# Editing a minibinder against a DUF4911 protein

The target is a bacterial DUF4911 domain-containing protein.

Target sequence: MPINETKIYHIKVIRNDISYLRWTIESYDGMAVVSTLDPKAALLEIKVAAGCENIFINLIRSLIQHEHIQIDLGCNIL

Starting binder: SNKETLKILSKKAKKLKKRFLKYKKSLPKKARDKLEDDVDAAEMFVKIIAKFIKAGKPEFEFFIKGHLKALSRVNNDIERILDENQ

The two are predicted to dock like this:
Amino acid sequence: MPINETKIYHIKVIRNDISYLRWTIESYDGMAVVSTLDPKAALLEIKVAAGCENIFINLIRSLIQHEHIQIDLGCNIL
Amino acid sequence: SNKETLKILSKKAKKLKKRFLKYKKSLPKKARDKLEDDVDAAEMFVKIIAKFIKAGKPEFEFFIKGHLKALSRVNNDIERILDENQ
């Protein structure tokens, strides 16, 4: 399947960080789209474009490691 | 330089926040709520970008540029909403 393959990530963050993360992630042109699945729980769905997974993972790791932004991943990104 | 760009964008964010606070009570609630979120995001961007620049690691260059772009876009959103309601 050589067609572009969107990867979907679900992350939980602190509510005050939702706006920052949306602006940050969507400012990388064509990398990803952020949707809020549950605003009360601050559960986000991030659809990452094919070929952008490494950029996205590196961004998230950098935010966690260097900014101590609390991001709870349901997958093994951490 | 990234430091000069941050200085320019940070000054603009501070000016926009002062403008928001000055007119906050006269804004429709929907505009106030959006501006509150945007102003908070801009302040967080300034803090995070400064920290990345201070760390001085070459691998952060791409992320610094992306965050500077995000800060510029947030500033534009703040200014647009204020202009539309004045």

Every structure and binding outcome here is computed rather than measured.

## Around target Y20 and W23

Problem: Binder D77, on helix 3, rests against target W23. Is D77->E predicted to disrupt association, with the starting design as our reference?

Solution: No, predicted association is essentially unaffected, so we keep D77. Glutamate still lies against target W23, which suggests that either acidic side chain can supply this contact.

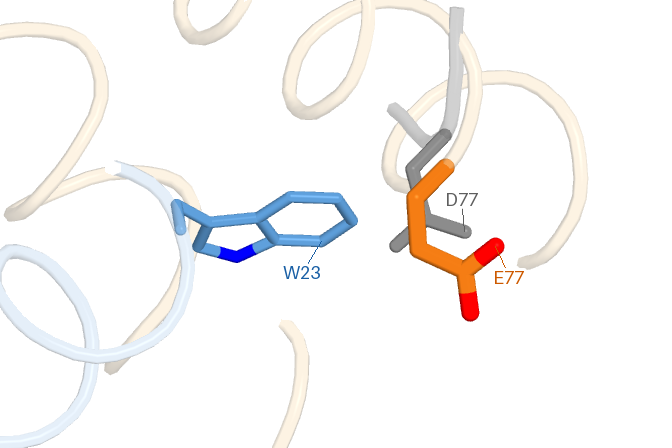
D77->E beside target W23, with the old side chain in gray, the new one in orange and target residues in blue. Here and below, any dashes link polar atoms that lie close in one sampled model; the discussion ignores those that don't recur across predictions.

Problem: On binder helix 2, A41 touches target Y20, and I48 touches target Y20 and E67. On helix 3, F63 meets target N58 and L59, while H67 leans on target Y20 and hydrogen-bonds to it. What verdict would you give A41->F/I48->H/F63->Y/H67->F?

Solution: Unfavourable; predicted binding drops sharply, and the mutant cannot be placed reliably on the target. Phenylalanine cannot make histidine's hydrogen bond, and a ring at binder position 41 may crowd target Y20, but we cannot single out one edit.

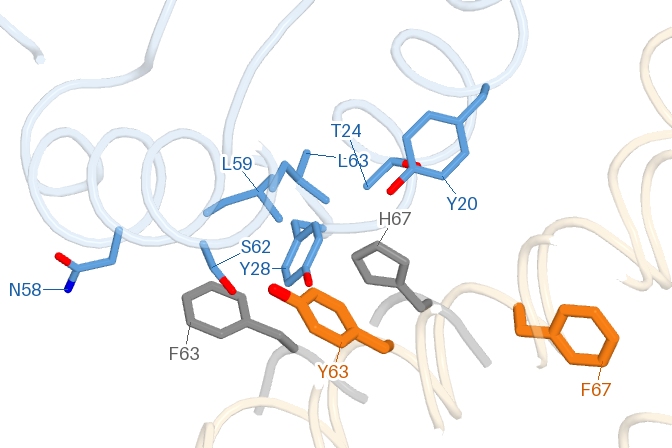
F63->Y and H67->F laid onto the reference pose, near target Y20, Y28, N58 and L59.

Problem: Binder A70, on helix 3, just grazes target W23, T24 and S27. Would you expect A70->L to render the binder less effective?

Solution: Yes, it is predicted to be far less effective, with no dependable bound arrangement. A light contact can mean either spare room or a narrow gap, and here leucine probably does not fit.

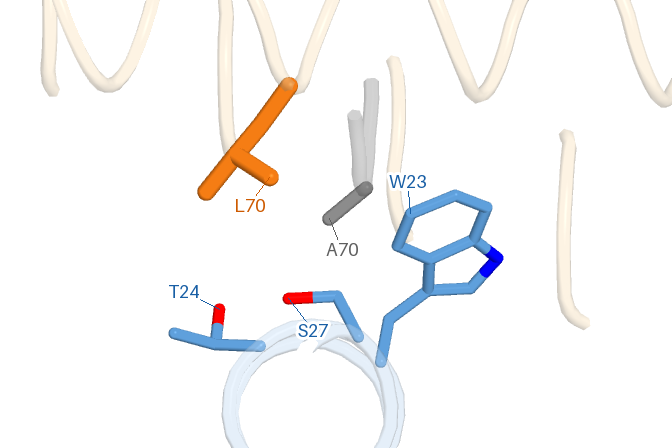
A70->L facing target W23, T24 and S27.

Problem: A70->Y puts an aromatic ring where the binder's methyl group brushes target W23, T24 and S27. Does it disrupt the modelled association?

Solution: Yes, computed association is severely disrupted, and the binder's placement becomes uncertain. Tyrosine can stack with tryptophan, but this position seems to lack the space.

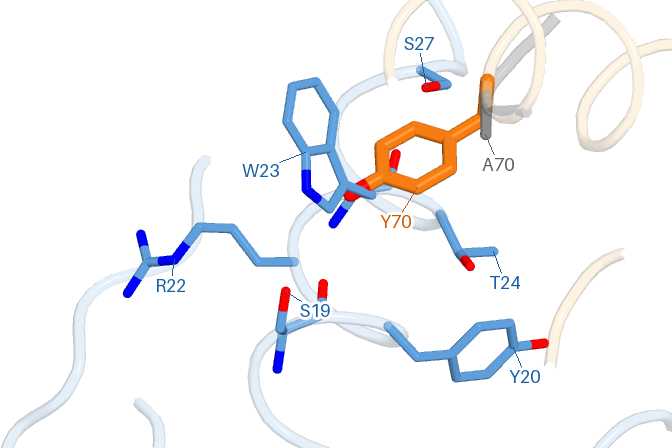
A70->Y overlaid on the reference pose, near target Y20, W23, T24 and S27.

## From target S27 and D29 across to E67

Problem: Along binder helix 3, F62 touches target Y28 and I55, F63 touches target N58 and L59, and A70 skims target W23, T24 and S27. Binder R73 lies on target W23, hydrogen-bonds to the target's E26 backbone and forms a salt bridge with its D29. What is your verdict on F62->W/F63->L/A70->L/R73->K?

Solution: Unfavourable; predicted binding falls steeply, and no trustworthy complex emerges. A70->L does this alone, so the mutant tells us little about the other edits.

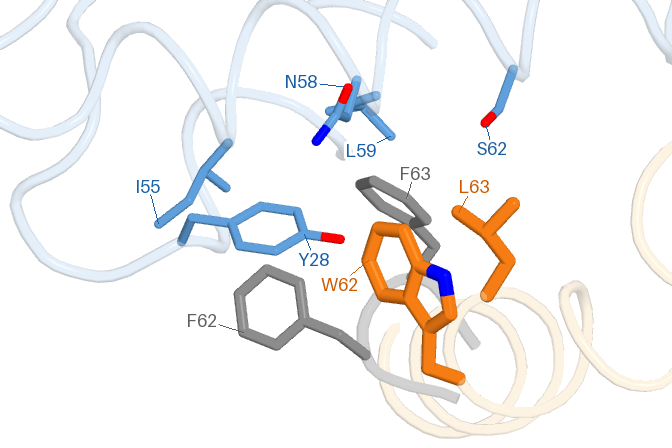
F63->L and F62->W near target Y28, I55, N58 and L59.

Problem: On binder helix 2, K51 hydrogen-bonds to the backbone of target H66 and pairs with target E67, which binder F52 also touches. On helix 3, A70 sits by target W23, T24 and S27, and R73 engages target W23, E26 and D29. Is K51->N/F52->N/A70->N/R73->T expected to make the binder less effective?

Solution: Yes, much less effective in the prediction, with no settled position on the target. The mutant removes two salt-bridging side chains and enlarges binder residue 70, and either change could contribute.

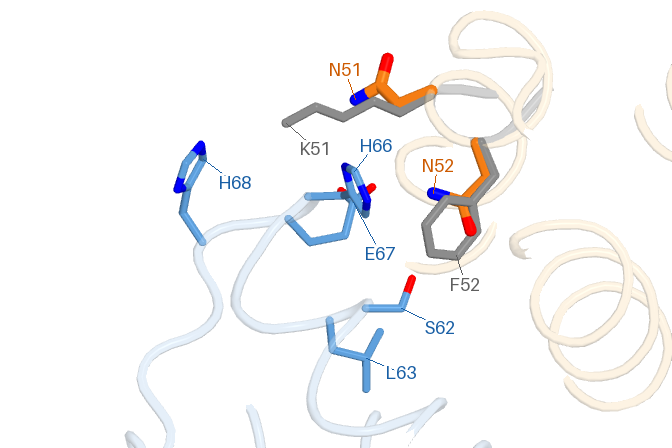
K51->N and F52->N laid onto the reference pose, near target S62, L63, H66 and E67.

Problem: Binder I48, on helix 2, sits against target Y20 and E67. Does I48->L disrupt predicted association?

Solution: Yes, modelled association is badly disrupted, leaving no reliable contacts to inspect. Leucine has the same atoms as isoleucine but branches farther from the backbone, so shape may matter here as well as hydrophobicity.

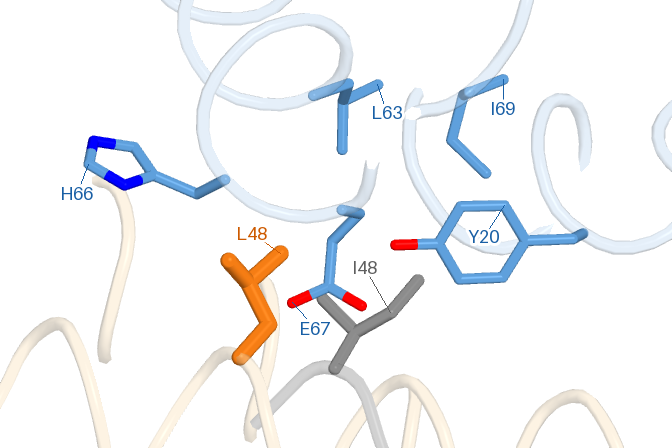
I48->L among target Y20, L63, H66, E67 and I69.

Problem: Return to binder A70 and its faint contact with target W23, T24 and S27. What verdict would you give A70->E?

Solution: Unfavourable; computed binding goes far down, and the bound geometry is unresolved. Burying a charge may add a penalty, but uncharged leucine and tyrosine also fare poorly, so size is the simpler explanation.

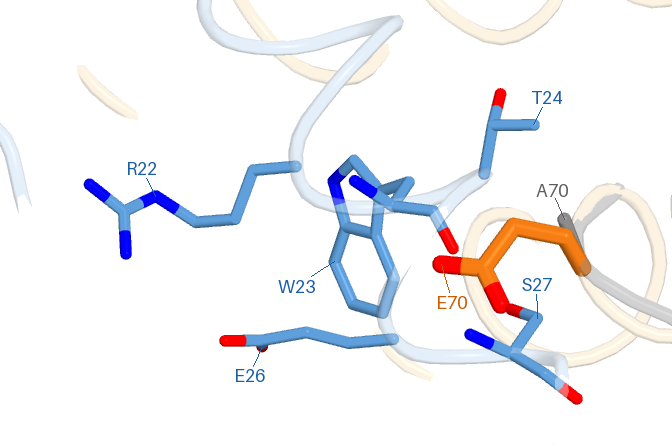
A70->E overlaid on the reference pose, near target W23, T24, E26 and S27.

Problem: A70->G removes the binder methyl group that grazes target W23, T24 and S27. Should we expect it to render the binder less effective?

Solution: No, it is predicted to be far more effective, and this mutant becomes the reference. G70 keeps only a faint contact with target S27. Elsewhere, binder F52 gains contacts with target S62 and L63, while binder K51 loses its hydrogen bond and salt bridge. Glycine usually costs helix stability, but here it may let the two proteins settle more closely together.

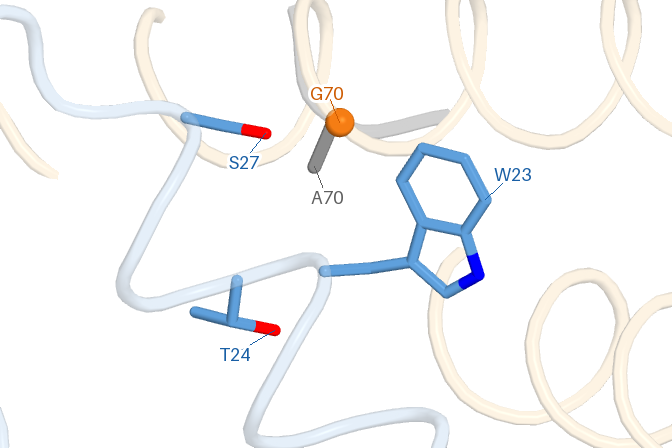
A70->G opposite target W23, T24 and S27.

Problem: In this reference, binder F52 on helix 2 rests on target S62 and L63. Is F52->L predicted to disrupt association?

Solution: No, predicted association is strongly promoted, and L52 joins G70 in the reference. The leucine itself makes no persistent target contact. Binder H67 gains a hydrogen bond to target E67, although it and binder I48 stop packing against target Y20. A smaller side chain may let the interface readjust, but the contacts do not fully explain so large a gain.

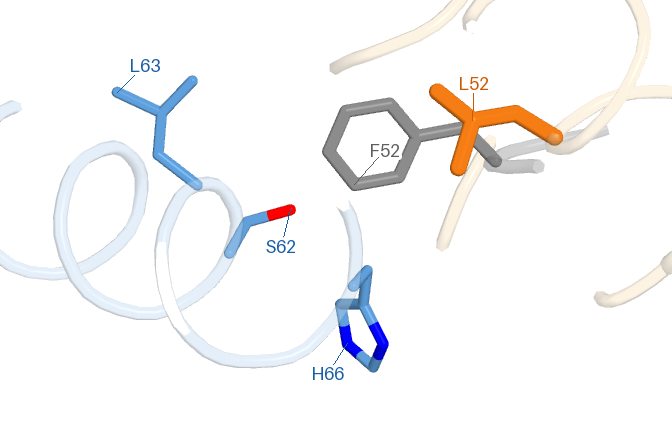
F52->L near target S62, L63 and H66.

## The target surface from Y20 to D29

Problem: On binder helix 2, M44 touches target Y20, and F45 lies against target Y20, W23 and T24. On helix 3, F62 meets target Y28 and I55, and G70 brushes target S27. How would you judge M44->L/F45->I/F62->V/G70->E?

Solution: Unfavourable; predicted binding plunges, without a credible bound structure. Glutamate at binder position 70 may be enough, given what it does in the starting design, though losing two aromatic rings could also matter.

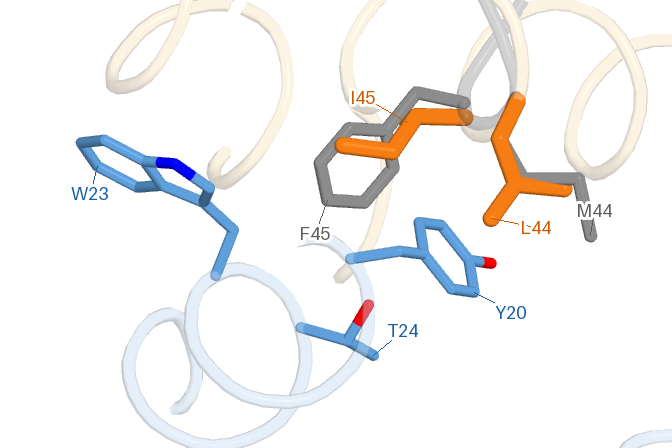
M44->L and F45->I laid onto the reference pose, beside target Y20, W23 and T24.

Problem: Binder R73, on helix 3, lies along target W23 and forms a salt bridge with target D29. Does R73->V render the modelled binder less effective?

Solution: Yes, it is predicted to be far less effective, so R73 stays. Valine still touches target W23, but the salt bridge is gone. Arginine's long, positively charged side chain probably suits this spot because it can cover the ring and also reach the acidic loop residue.

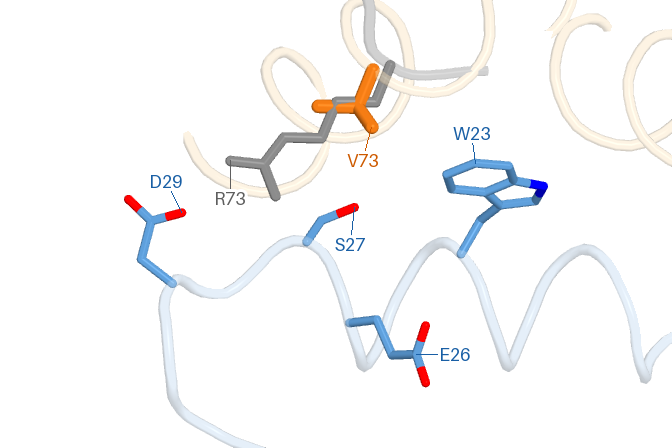
R73->V with target W23, E26, S27 and D29.

## Between target Y20, Y28 and E67

Problem: Binder M44 touches target Y20, binder D77 touches target W23, and binder N85 has no lasting target contact. Binder H67 now hydrogen-bonds to target Y20, Y28 and E67 and rests on target T24. Is M44->R/H67->K/D77->K/N85->S expected to disrupt association?

Solution: No, computed association is about the same, and the reference stands. Binder R44 keeps target Y20 and adds a salt bridge to target D17. Binder K67 hydrogen-bonds to target Y20 and pairs with target E67, binder K77 still meets target W23, and S85 remains out of contact. The new salt bridges may be offset by lost contacts with target Y28 and T24, or by the cost of drawing charges out of water.

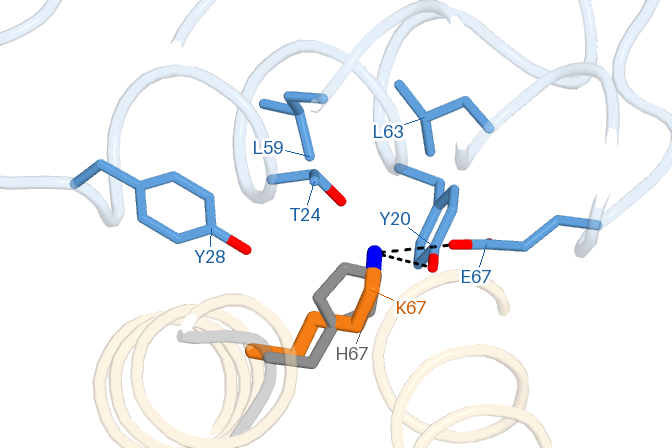
H67->K, one of this mutant's edits, among target Y20, T24, Y28 and E67.

Problem: Now isolate binder H67, with its links to target Y20, T24, Y28 and E67. What verdict would you give H67->K alone?

Solution: Neutral; predicted binding is flat, and the reference is unchanged. Lysine keeps the hydrogen bond to target Y20 and forms a salt bridge with target E67, but both it and binder F63 lose target Y28. This looks like an even trade.

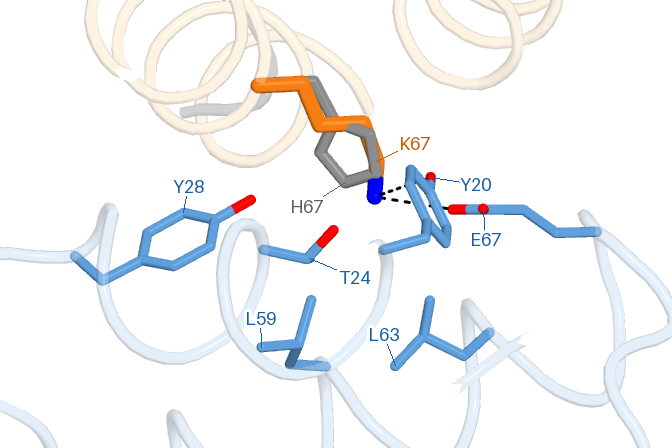
H67->K alone among target Y20, T24, Y28 and E67.

Problem: On binder helix 3, G66 lightly brushes target S27 and Y28, and H67 bonds to target Y20, Y28 and E67. Binder K69 pairs with target D29, while binder R80 has no stable target partner. Is G66->K/H67->K/K69->T/R80->K predicted to make the binder less effective?

Solution: No, it is predicted to be more effective, and all four edits enter the reference. Binder K66 lies against target Y28 and makes a backbone hydrogen bond with target S27, while binder K67 again links target Y20 and E67. Binder T69 gives up the salt bridge, K80 stays out of contact, and binder D37 and A41 pick up target S19. Since H67->K alone is neutral, K66 is a plausible contributor, with a hydrocarbon stem suited to an aromatic ring, but no mutant isolates it.

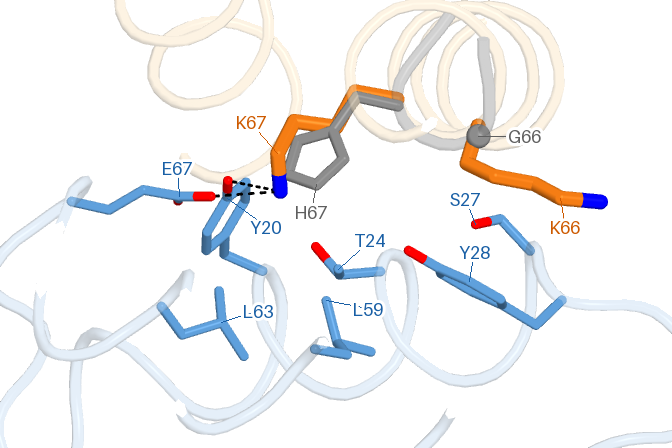
H67->K and G66->K with target Y20, S27, Y28 and E67.

Problem: Binder F45, on helix 2, nestles against target Y20, W23 and T24. Does F45->Y, which adds a hydroxyl group, disrupt modelled association?

Solution: Yes, predicted association is heavily disrupted, so we keep F45. Tyrosine leaves those partners and hydrogen-bonds to target S62 and E67, while binder K66 loses its backbone bond with target S27. The hydroxyl probably fits poorly in the original site, and the new bonds apparently do not repay the lost aromatic packing.

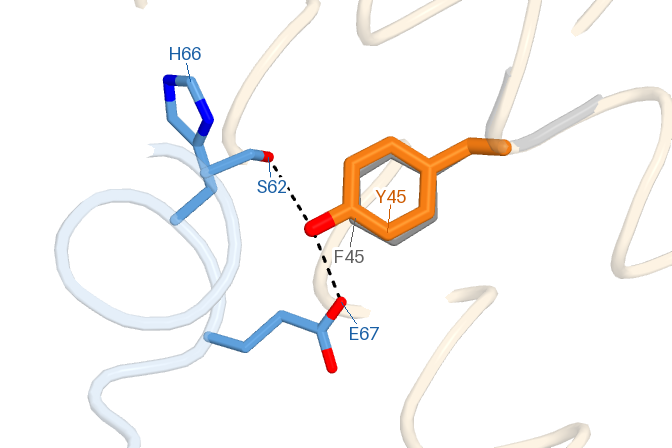
F45->Y near target S62, H66 and E67, with the reference binder laid onto the mutant's pose.

## The interface as a whole

The best design overall carries F52->L/G66->K/H67->K/K69->T/A70->G/R80->K. It is predicted to bind far better than the start, with a confidently modelled interface.

Final binder: SNKETLKILSKKAKKLKKRFLKYKKSLPKKARDKLEDDVDAAEMFVKIIAKLIKAGKPEFEFFIKKKLTGLSRVNNDIEKILDENQ

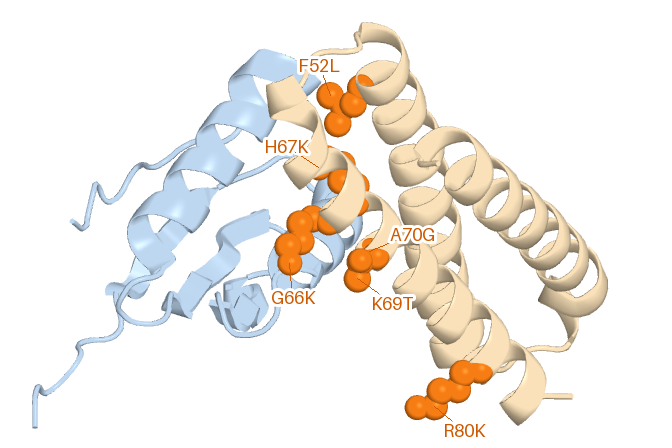
The whole final complex, with the target in pale blue, the binder in pale orange and side chains that differ from the start as orange spheres.

What, then, does this target want? On binder helix 2, the predictions favour phenylalanine at 45 against target Y20, W23 and T24, isoleucine over leucine at 48, and leucine over phenylalanine at 52. On helix 3, they favour glycine at 70, where space appears tight, and arginine at 73 to span target W23 and D29.

Binder position 67 accepts histidine or lysine, each able to link target Y20 and E67. Lysine at binder position 66, against target Y28, is favoured as part of a combination, while binder position 77 appears tolerant.

The predictions argue against bulk at binder position 70, a hydroxyl on the ring at 45 and a short, uncharged side chain at 73. They also caution against adding hydrogen bonds or salt bridges at the expense of a close fit.